Client: What surface does this binder cover? The target is the glycine cleavage system H protein from a Planctomycetota bacterium, and the design is an 88-residue helical minibinder.

Target sequence: MTQHYLPTHEWARQDGATVTIGLSAFAAGEVGEVIHVQLPDVGTKVARGKACAEIESVKSVNDYYSPVDGEVVEVNEAVKANPELLNSDPAGKGWFVKVKPTSAKPLDGLMNEADYQKQIRK

Starting binder: SDELEKLSPEEKERILDELLPIVRKIKELIRRWREIRERAKREGTEAGRERAREAKREVQELYDIVQERLEPYRKDPELFHRIARAMQ

Folding the sequences together gives this model.
């Protein structure tokens, strides 16, 4: 399945009944060496455009905004234990959480890959 | 150049000793920024949101100082890893 994006570089991908969310490769490169990822716990309610996580790097600390509405059902313990996975494999092993969406069309209104690539090219 | 990658252990320790107080201040200011941000969420006001943005700018100013100090040594991964550990 393809990823969809917020303009602030968070991605979402629907994987059956859940939506996986993470940070784009572009944004992971921009923040530099990631030292800590603070993720919500299972059961946390998330809403599109609302901060639900933090990313700390050697350069900055940033809020991470949920691209979807729903409830967290799985947390990536690997990226919490090894934050560098966000730099090395942001679209794969560096995923953040899986969300059970509250909408039948949880990705509607997000940017597709083509539109996102146009945005980051400037 | 290759010279920027070859600091003596003593030079590395001196740079780290200089930066560690700044790193400790960054960690303190991040805690303060988190408190201000959470208060702003509860208040729901623009004034609260502006205070949160201001607190974050203060954090970023110190990050920028550290990054600028380390720029001549950008090819020395040990210094950056030592700073990253201190920030944790």
């Amino acid at each position: 399945m393809t990823q969809h994006y917020l303009p602030t570089h968070e991605w979402a991908r629907q994987d059956g009944a859940t939506v996986t969310i993470g940070l784009s490769a572009f944004a992971a490169g921009e923040v530099g060496e990631v030292i800590h990822v603070q993720l919500p716990d299972v059961g946390t309610k998330v809403a599109r455009g609302k901060a639900c996580a933090e990313i700390e790097s050697v350069k900055s600390v940033n809020d991470y905004y949920s691209p979807v509405d729903g409830e967290v059902v799985e947390v990536n313990e690997a990226v919490k234990a090894n934050p560098e996975l966000l730099n090395s494999d942001p679209a794969g092993k560096g995923w953040f959480v899986k969300v059970k969406p509250t909408s039948a069309k949880p990705l509607d209104g997000l940017m597709n890959e083509a539109d996102y690539q146009k945005q980051i090219r400037k | 150049s290759d010279e920027l990658e070859k600091l003596s252990p003593e030079e590395k320790e001196r740079i780290l000793d200089e930066l560690l107080p700044i790193v400790r201040k960054i960690k303190e200011l991040i805690r303060r920024w988190r408190e201000i941000r959470e208060r702003a969420k509860r208040e729901g006001t623009e004034a609260g949101r502006e205070r949160a943005r201001e607190a974050k700018r203060e954090v970023q100013e110190l990050y920028d100082i550290v990054q600028e100090r380390l720029e001549p040594y950008r090819k020395d991964p040990e210094l950056f890893h030592r700073i990253a550990r201190a920030m944790q």

Consultant: It covers several strands and the loops beside them. There the target offers hydrophobic Ile35 and Val61, a turn from Ser57 to Ser60, and acidic Glu33, Glu54, Glu56 and Asp63. All structures and binding effects here are computed, not measured.

Client: Each round builds on the current lead, initially the starting binder. How does glycine in place of Lys56 alter recognition? That helix 2 lysine rests against target Val61 and hydrogen-bonds to its backbone.

Consultant: Predicted recognition worsens, and no reliable binding arrangement emerges. Glycine probably forfeits both contacts and may loosen the helix.

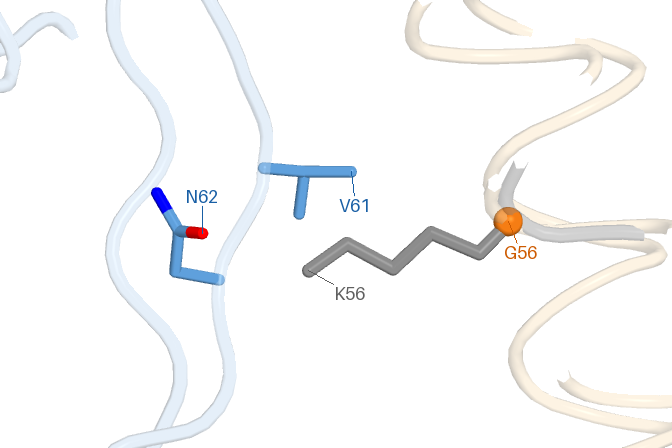
Glycine in place of Lys56, laid onto the earlier pose near target Val61 and Asn62, with the old side chain gray, the new residue orange and target residues blue. Here and below, any dashes link polar atoms that lie close in one sampled model; the description keeps to bonds found in a majority of the models.

Client: Gln67, also on helix 2, hydrogen-bonds to the backbone of target Val58 and touches Lys59. Should I worry about arginine in its place?

Consultant: Yes, binding is predicted to worsen. The new contacts are uncertain, but arginine may be too long for that bond, and it would bring positive charge toward target Lys59.

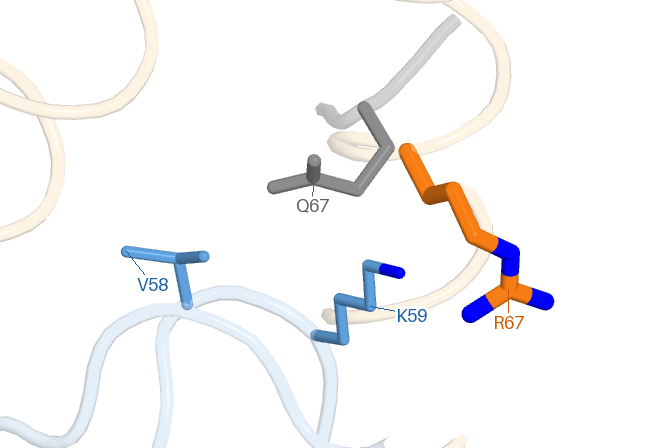
Arginine in place of Gln67, beside target Val58 and Lys59.

Client: Would serine in place of Lys56, the partner of target Val61, cost the binder its grip?

Consultant: Its modelled grip loosens, and its position is unclear. Serine can form hydrogen bonds, so its failure alongside glycine suggests that lysine's reach or charge matters.

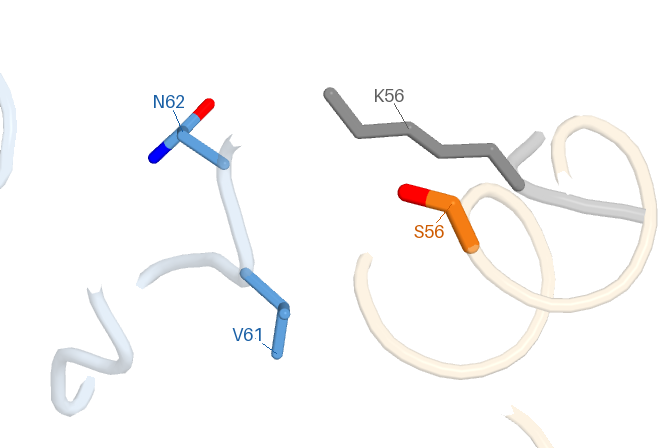
Serine in place of Lys56, near target Val61 and Asn62.

Client: How does recognition respond to valine in place of Gln60 plus arginine in place of Tyr63? On helix 2, the glutamine bonds to the backbone of target Lys59 and touches Ser60, while the tyrosine covers target Val58 through Ser60.

Consultant: Recognition is predicted to worsen, with no dependable fit. The binder may lose its hold on the turn, though neither replacement can be blamed alone.

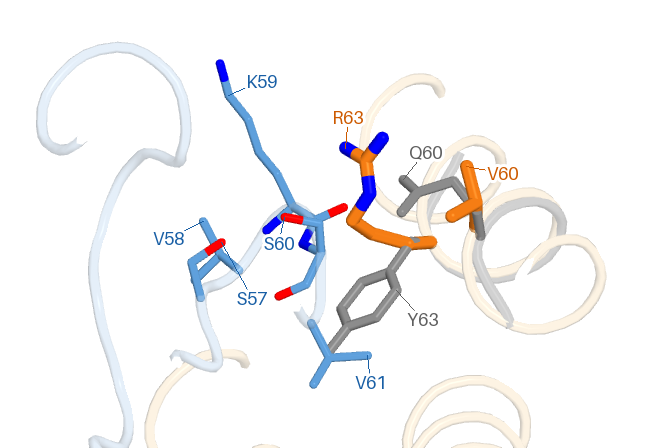
Valine in place of Gln60 and arginine in place of Tyr63, laid onto the earlier pose beside target Ser57 through Val61.

Client: I'm worried that histidine in place of Tyr63, against that same turn, might wreck binding. Should I be?

Consultant: Yes, binding is expected to weaken. The contacts cannot be trusted, but a more polar ring may cover the turn poorly.

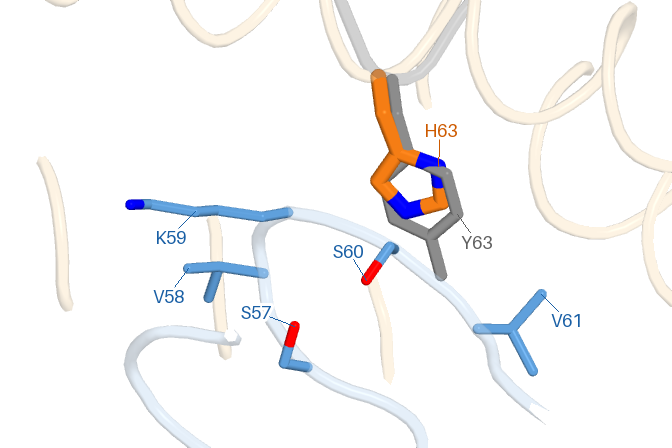
Histidine in place of Tyr63, facing target Ser57 through Val61.

Client: Would grip suffer with leucine in place of Tyr63, at the turn, and tyrosine in place of Met87? That helix 3 methionine lies against target Ile35.

Consultant: Yes, the predicted grip loosens, so the starting binder remains the current lead. Without a settled arrangement, I can't say which replacement is responsible.

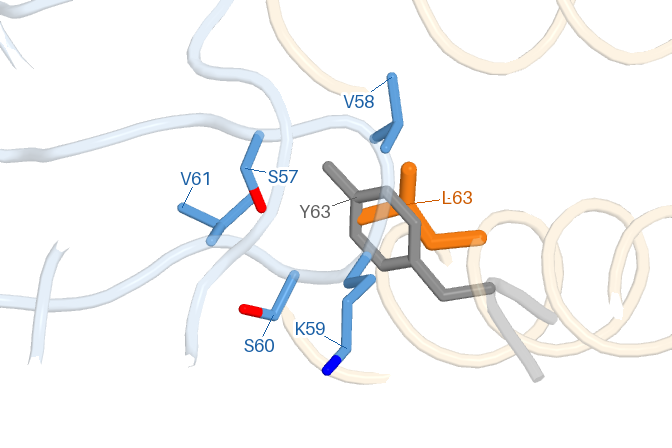
Leucine in place of Tyr63, beside target Ser57 through Val61.

Client: What happens to recognition with leucine in place of both Trp33 and Met87? The helix 1 tryptophan leans on target Glu54 and Val61, and the methionine on target Ile35.

Consultant: Predicted recognition improves greatly, and this becomes the current lead. Binder Leu33 only grazes target Glu54 and Val61, and Leu87 just brushes target Ile35, Ser57 and Val58. Elsewhere, binder Lys56 trades its backbone bond for a salt bridge to target Asp63, and binder Arg34 meets target His36 while losing its bridge to Glu54. Binder Ile83 reaches target Val58, and binder Gln88 loses its bond to the backbone of target Ile35. The compact leucines may let the helices settle differently, but their contributions can't be separated.

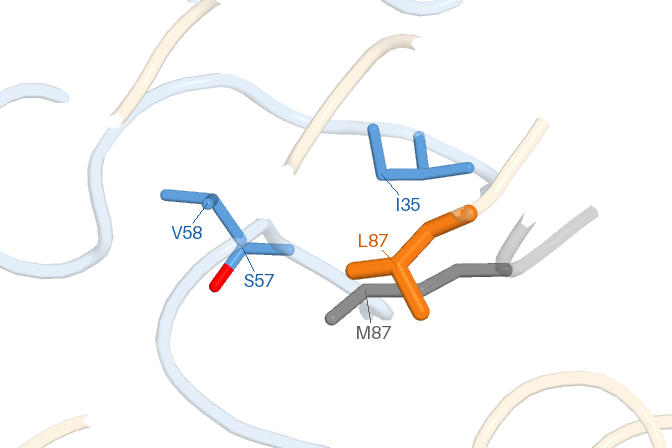
Leucine in place of Met87, near target Ile35, Ser57 and Val58.

Client: Leu87 makes only those light contacts. Is lysine in its place a cause for concern?

Consultant: Yes, computed binding worsens sharply, and no convincing complex forms. Even a lightly touching residue may be shielded from water, making a charge costly beside target Ile35 and Val58.

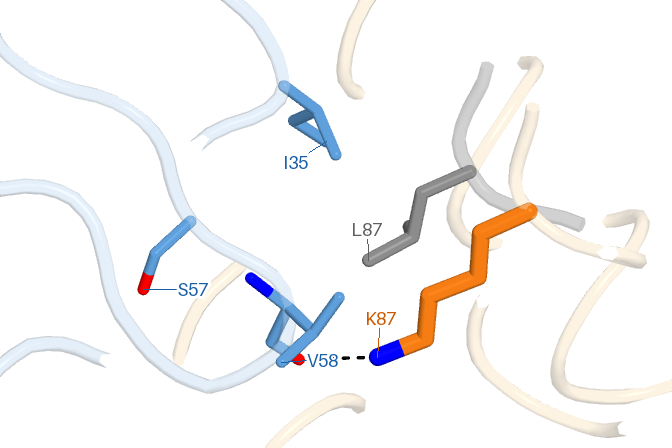
Lysine in place of Leu87, near target Ile35, Ser57 and Val58.

Client: Would the current lead lose grip with just leucine in place of Tyr63? The tyrosine now bonds to the backbone of target Ser57 and covers Val58 through Val61.

Consultant: No, its predicted grip tightens greatly, and the replacement is kept. Leu63 touches only target Lys59 and Ser60, but binder Leu33 and Val59 close onto target Val61 as binder Ile30 leaves it. Binder Lys41 also gains a salt bridge to target Glu54. Removing the ring plausibly lets these neighbours approach. This leucine's earlier setback may therefore reflect the accompanying Tyr87 or the different background.

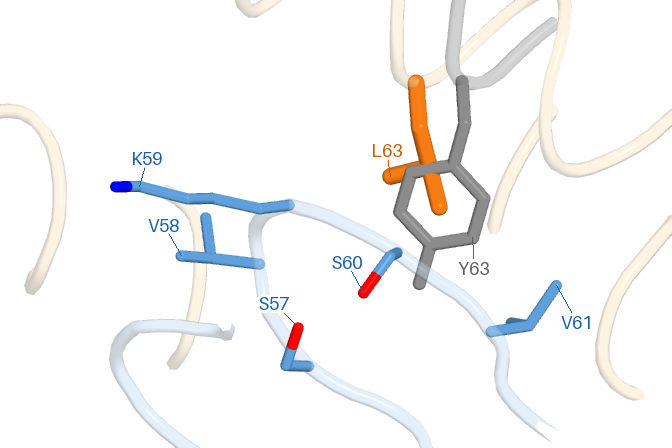
Leucine in place of Tyr63, facing target Ser57 through Val61.

Client: How does phenylalanine in place of Leu63, which rests on target Lys59 and Ser60, alter recognition?

Consultant: Modelled recognition becomes far worse. Phe63 keeps those contacts and, along with binder Phe80, reaches target Val58, but binder Val59 loses target Val61. A rigid ring may prop helix 2 away from that valine, a cost the extra contacts don't repay.

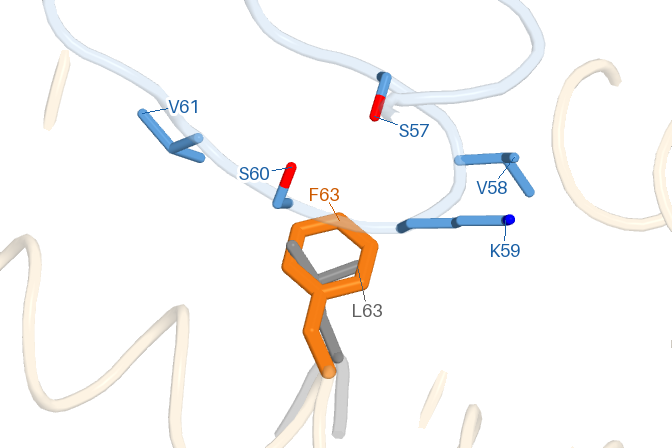
Phenylalanine in place of Leu63, beside target Ser57 through Val61.

Client: Should I worry about valine in place of Ile30 together with methionine in place of Gln88? The helix 1 isoleucine skims target Ile35 and Glu56, and the terminal glutamine touches that same Ile35.

Consultant: Yes, predicted binding weakens. Met88 keeps target Ile35, while Val30 only skims target Glu56. Binder Glu38 gains a hydrogen bond to target Gln38, but binder Leu33 comes off target Val61. That loss may matter more, though it can't be assigned to either replacement.

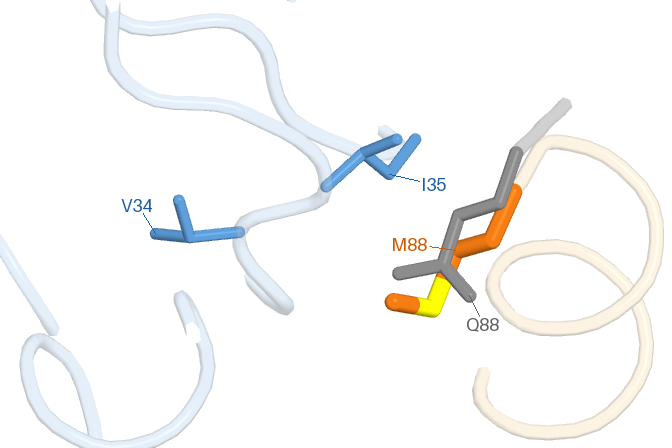
Methionine in place of Gln88, near target Val34 and Ile35.

Client: Would methionine in place of Leu63, over target Lys59 and Ser60, loosen the grip?

Consultant: No, the expected grip stays about the same, and leucine stays in the current lead. Methionine keeps both contacts and adds target Val61. The turn seems to suit nonaromatic hydrophobic side chains of about this size.

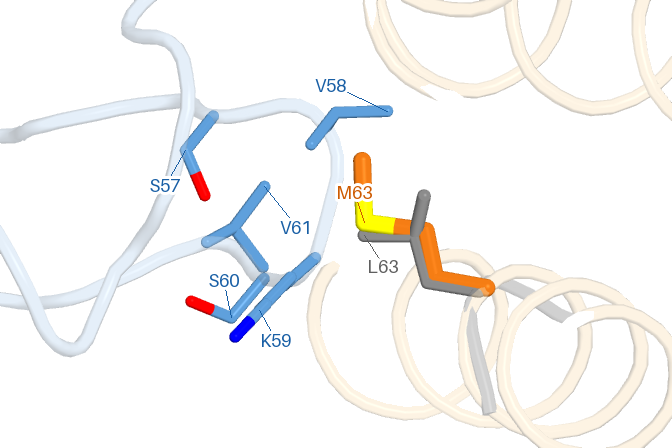
Methionine in place of Leu63, facing target Ser57 through Val61.

Client: How is recognition affected by proline in place of both Arg34 and Val59? The helix 1 arginine touches target His36 and forms a salt bridge with Glu56, while the helix 2 valine meets target Val61.

Consultant: Predicted recognition deteriorates badly, leaving no trustworthy placement. Proline lacks the backbone hydrogen that helices rely on, so either helix could be distorted in addition to losing side-chain contacts.

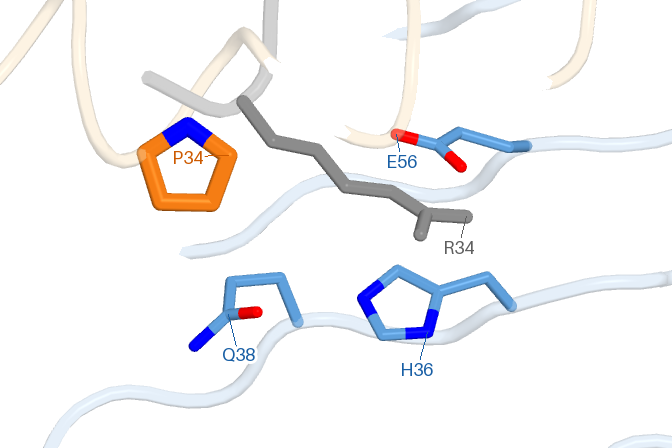
Proline in place of Arg34, laid onto the earlier pose near target His36, Gln38 and Glu56.

Client: His81 on helix 3 touches and hydrogen-bonds to target Glu33. Might glutamate in its place wreck binding?

Consultant: Yes, binding is predicted to be far worse. Glu81 still touches target Glu33, but like charges now sit where the hydrogen bond was. Binder Leu33 also loses target Val61, and binder Lys41 its bridge to target Glu54, suggesting that repulsion shifts the wider interface.

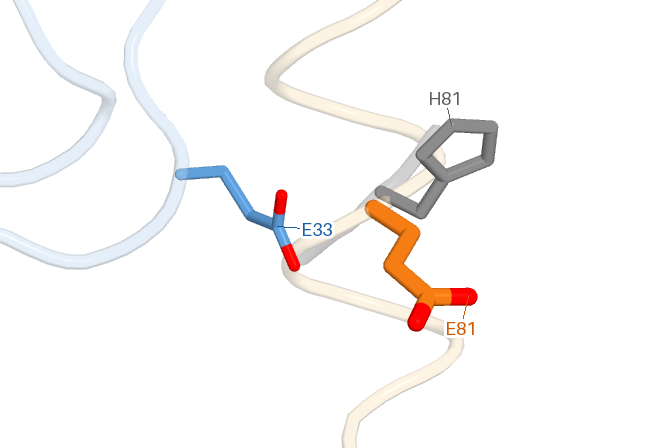
Glutamate in place of His81, beside target Glu33.

Client: With leucine in place of Ile30, which scarcely reaches target Ile35 and Glu56, would the binder lose grip?

Consultant: No, its modelled grip tightens, making this the current lead. Leu30 sits against target Glu56. Binder Arg34 now presses on target Glu56 and Gln38, gaining a backbone hydrogen bond with the latter. Leucine branches farther from the backbone than isoleucine or valine, which may suit both the helix and this space.

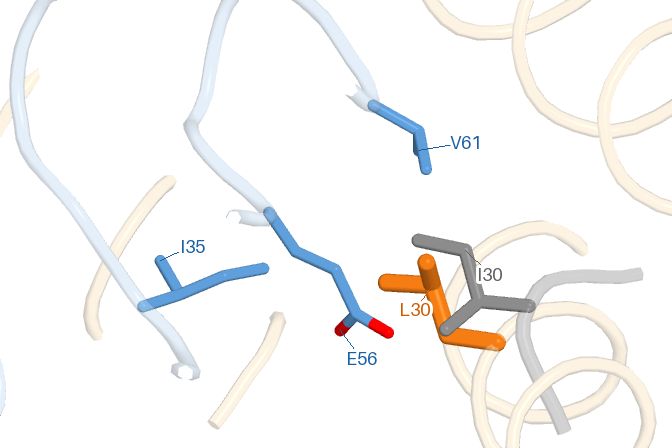
Leucine in place of Ile30, near target Ile35, Glu56 and Val61.

Client: What does serine in place of Ala84, which touches target Glu33 from helix 3, do to recognition?

Consultant: Computed recognition is essentially unchanged, so alanine stays. Serine keeps the contact and adds a hydrogen bond to target Glu33, while binder Leu87 meets target Val58. The new bond may merely repay the cost of drawing polar groups out of water.

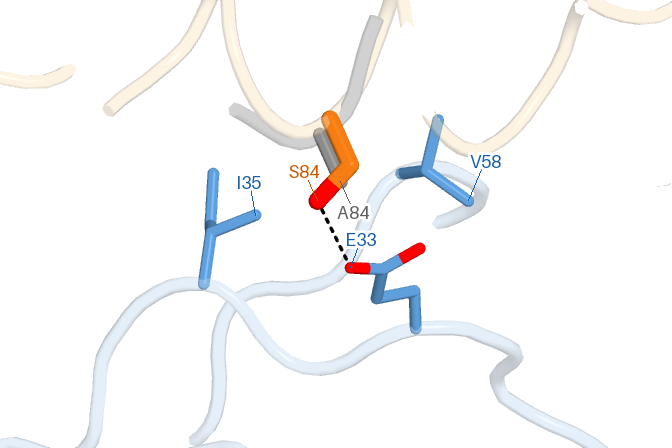
Serine in place of Ala84, near target Glu33, Ile35 and Val58.

Client: Should tyrosine in place of Gln60 worry me? The glutamine now bonds to the target backbone at Lys59 and Val61 and touches Ser60.

Consultant: Yes, predicted binding falls steeply. Tyrosine touches target Ser60 and Val61 and keeps the Val61 bond, but loses the one to Lys59. Binder Lys56 swaps its bridge to target Asp63 for a bond to the Val61 backbone. Binder Val59 leaves target Val61, and binder Arg34 loses its backbone bond with target Gln38. The ring probably crowds a site that suits a slim amide.

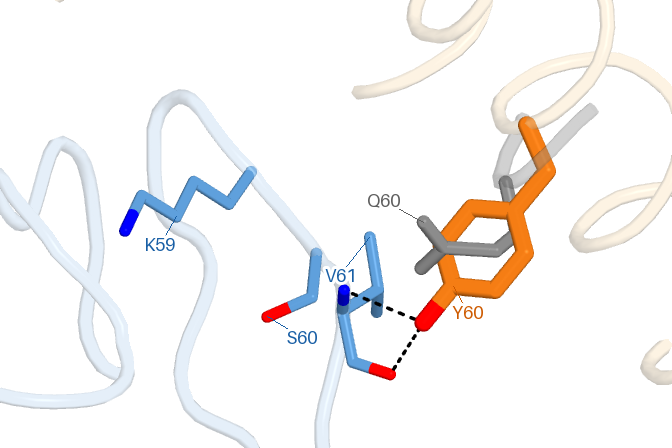
Tyrosine in place of Gln60, beside target Lys59, Ser60 and Val61.

Client: Which design comes out best overall?

Consultant: The one with leucine in place of Ile30, Trp33, Tyr63 and Met87. It is predicted to bind far better than the start, with a confidently modelled interface.

Its sequence: SDELEKLSPEEKERILDELLPIVRKIKELLRRLREIRERAKREGTEAGRERAREAKREVQELLDIVQERLEPYRKDPELFHRIARALQ

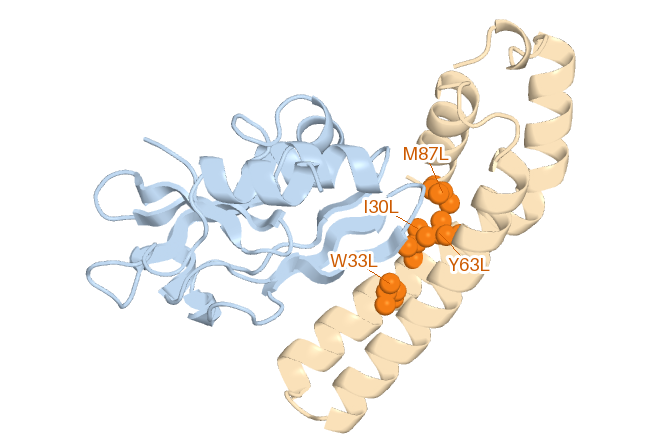
The whole final complex, with the target pale blue, the binder pale orange and side chains that differ from the start as orange spheres.

Client: So what does this target want from a binder?

Consultant: The predictions favor moderately sized hydrophobic side chains framed by polar contacts. Binder Leu33 and Val59 cover target Val61, Leu30 meets target Glu56, and Leu87 meets target Ile35. Leucine or methionine at binder position 63 fits the turn, while binder Gln60 and Gln67 hydrogen-bond to the target backbone there.

They also favor complementing the target's acids: binder Arg34 for Glu56, Arg37 and Lys41 for Glu54, Lys56 for Asp63, and His81 for Glu33.

On the binder, they argue against aromatic rings at 60 and 63, very small residues at 56, arginine at 67, negative charge at 81, lysine at 87 and, probably, prolines within the contacting helices. An added contact is no guarantee of improvement, especially when neighbouring residues lose theirs.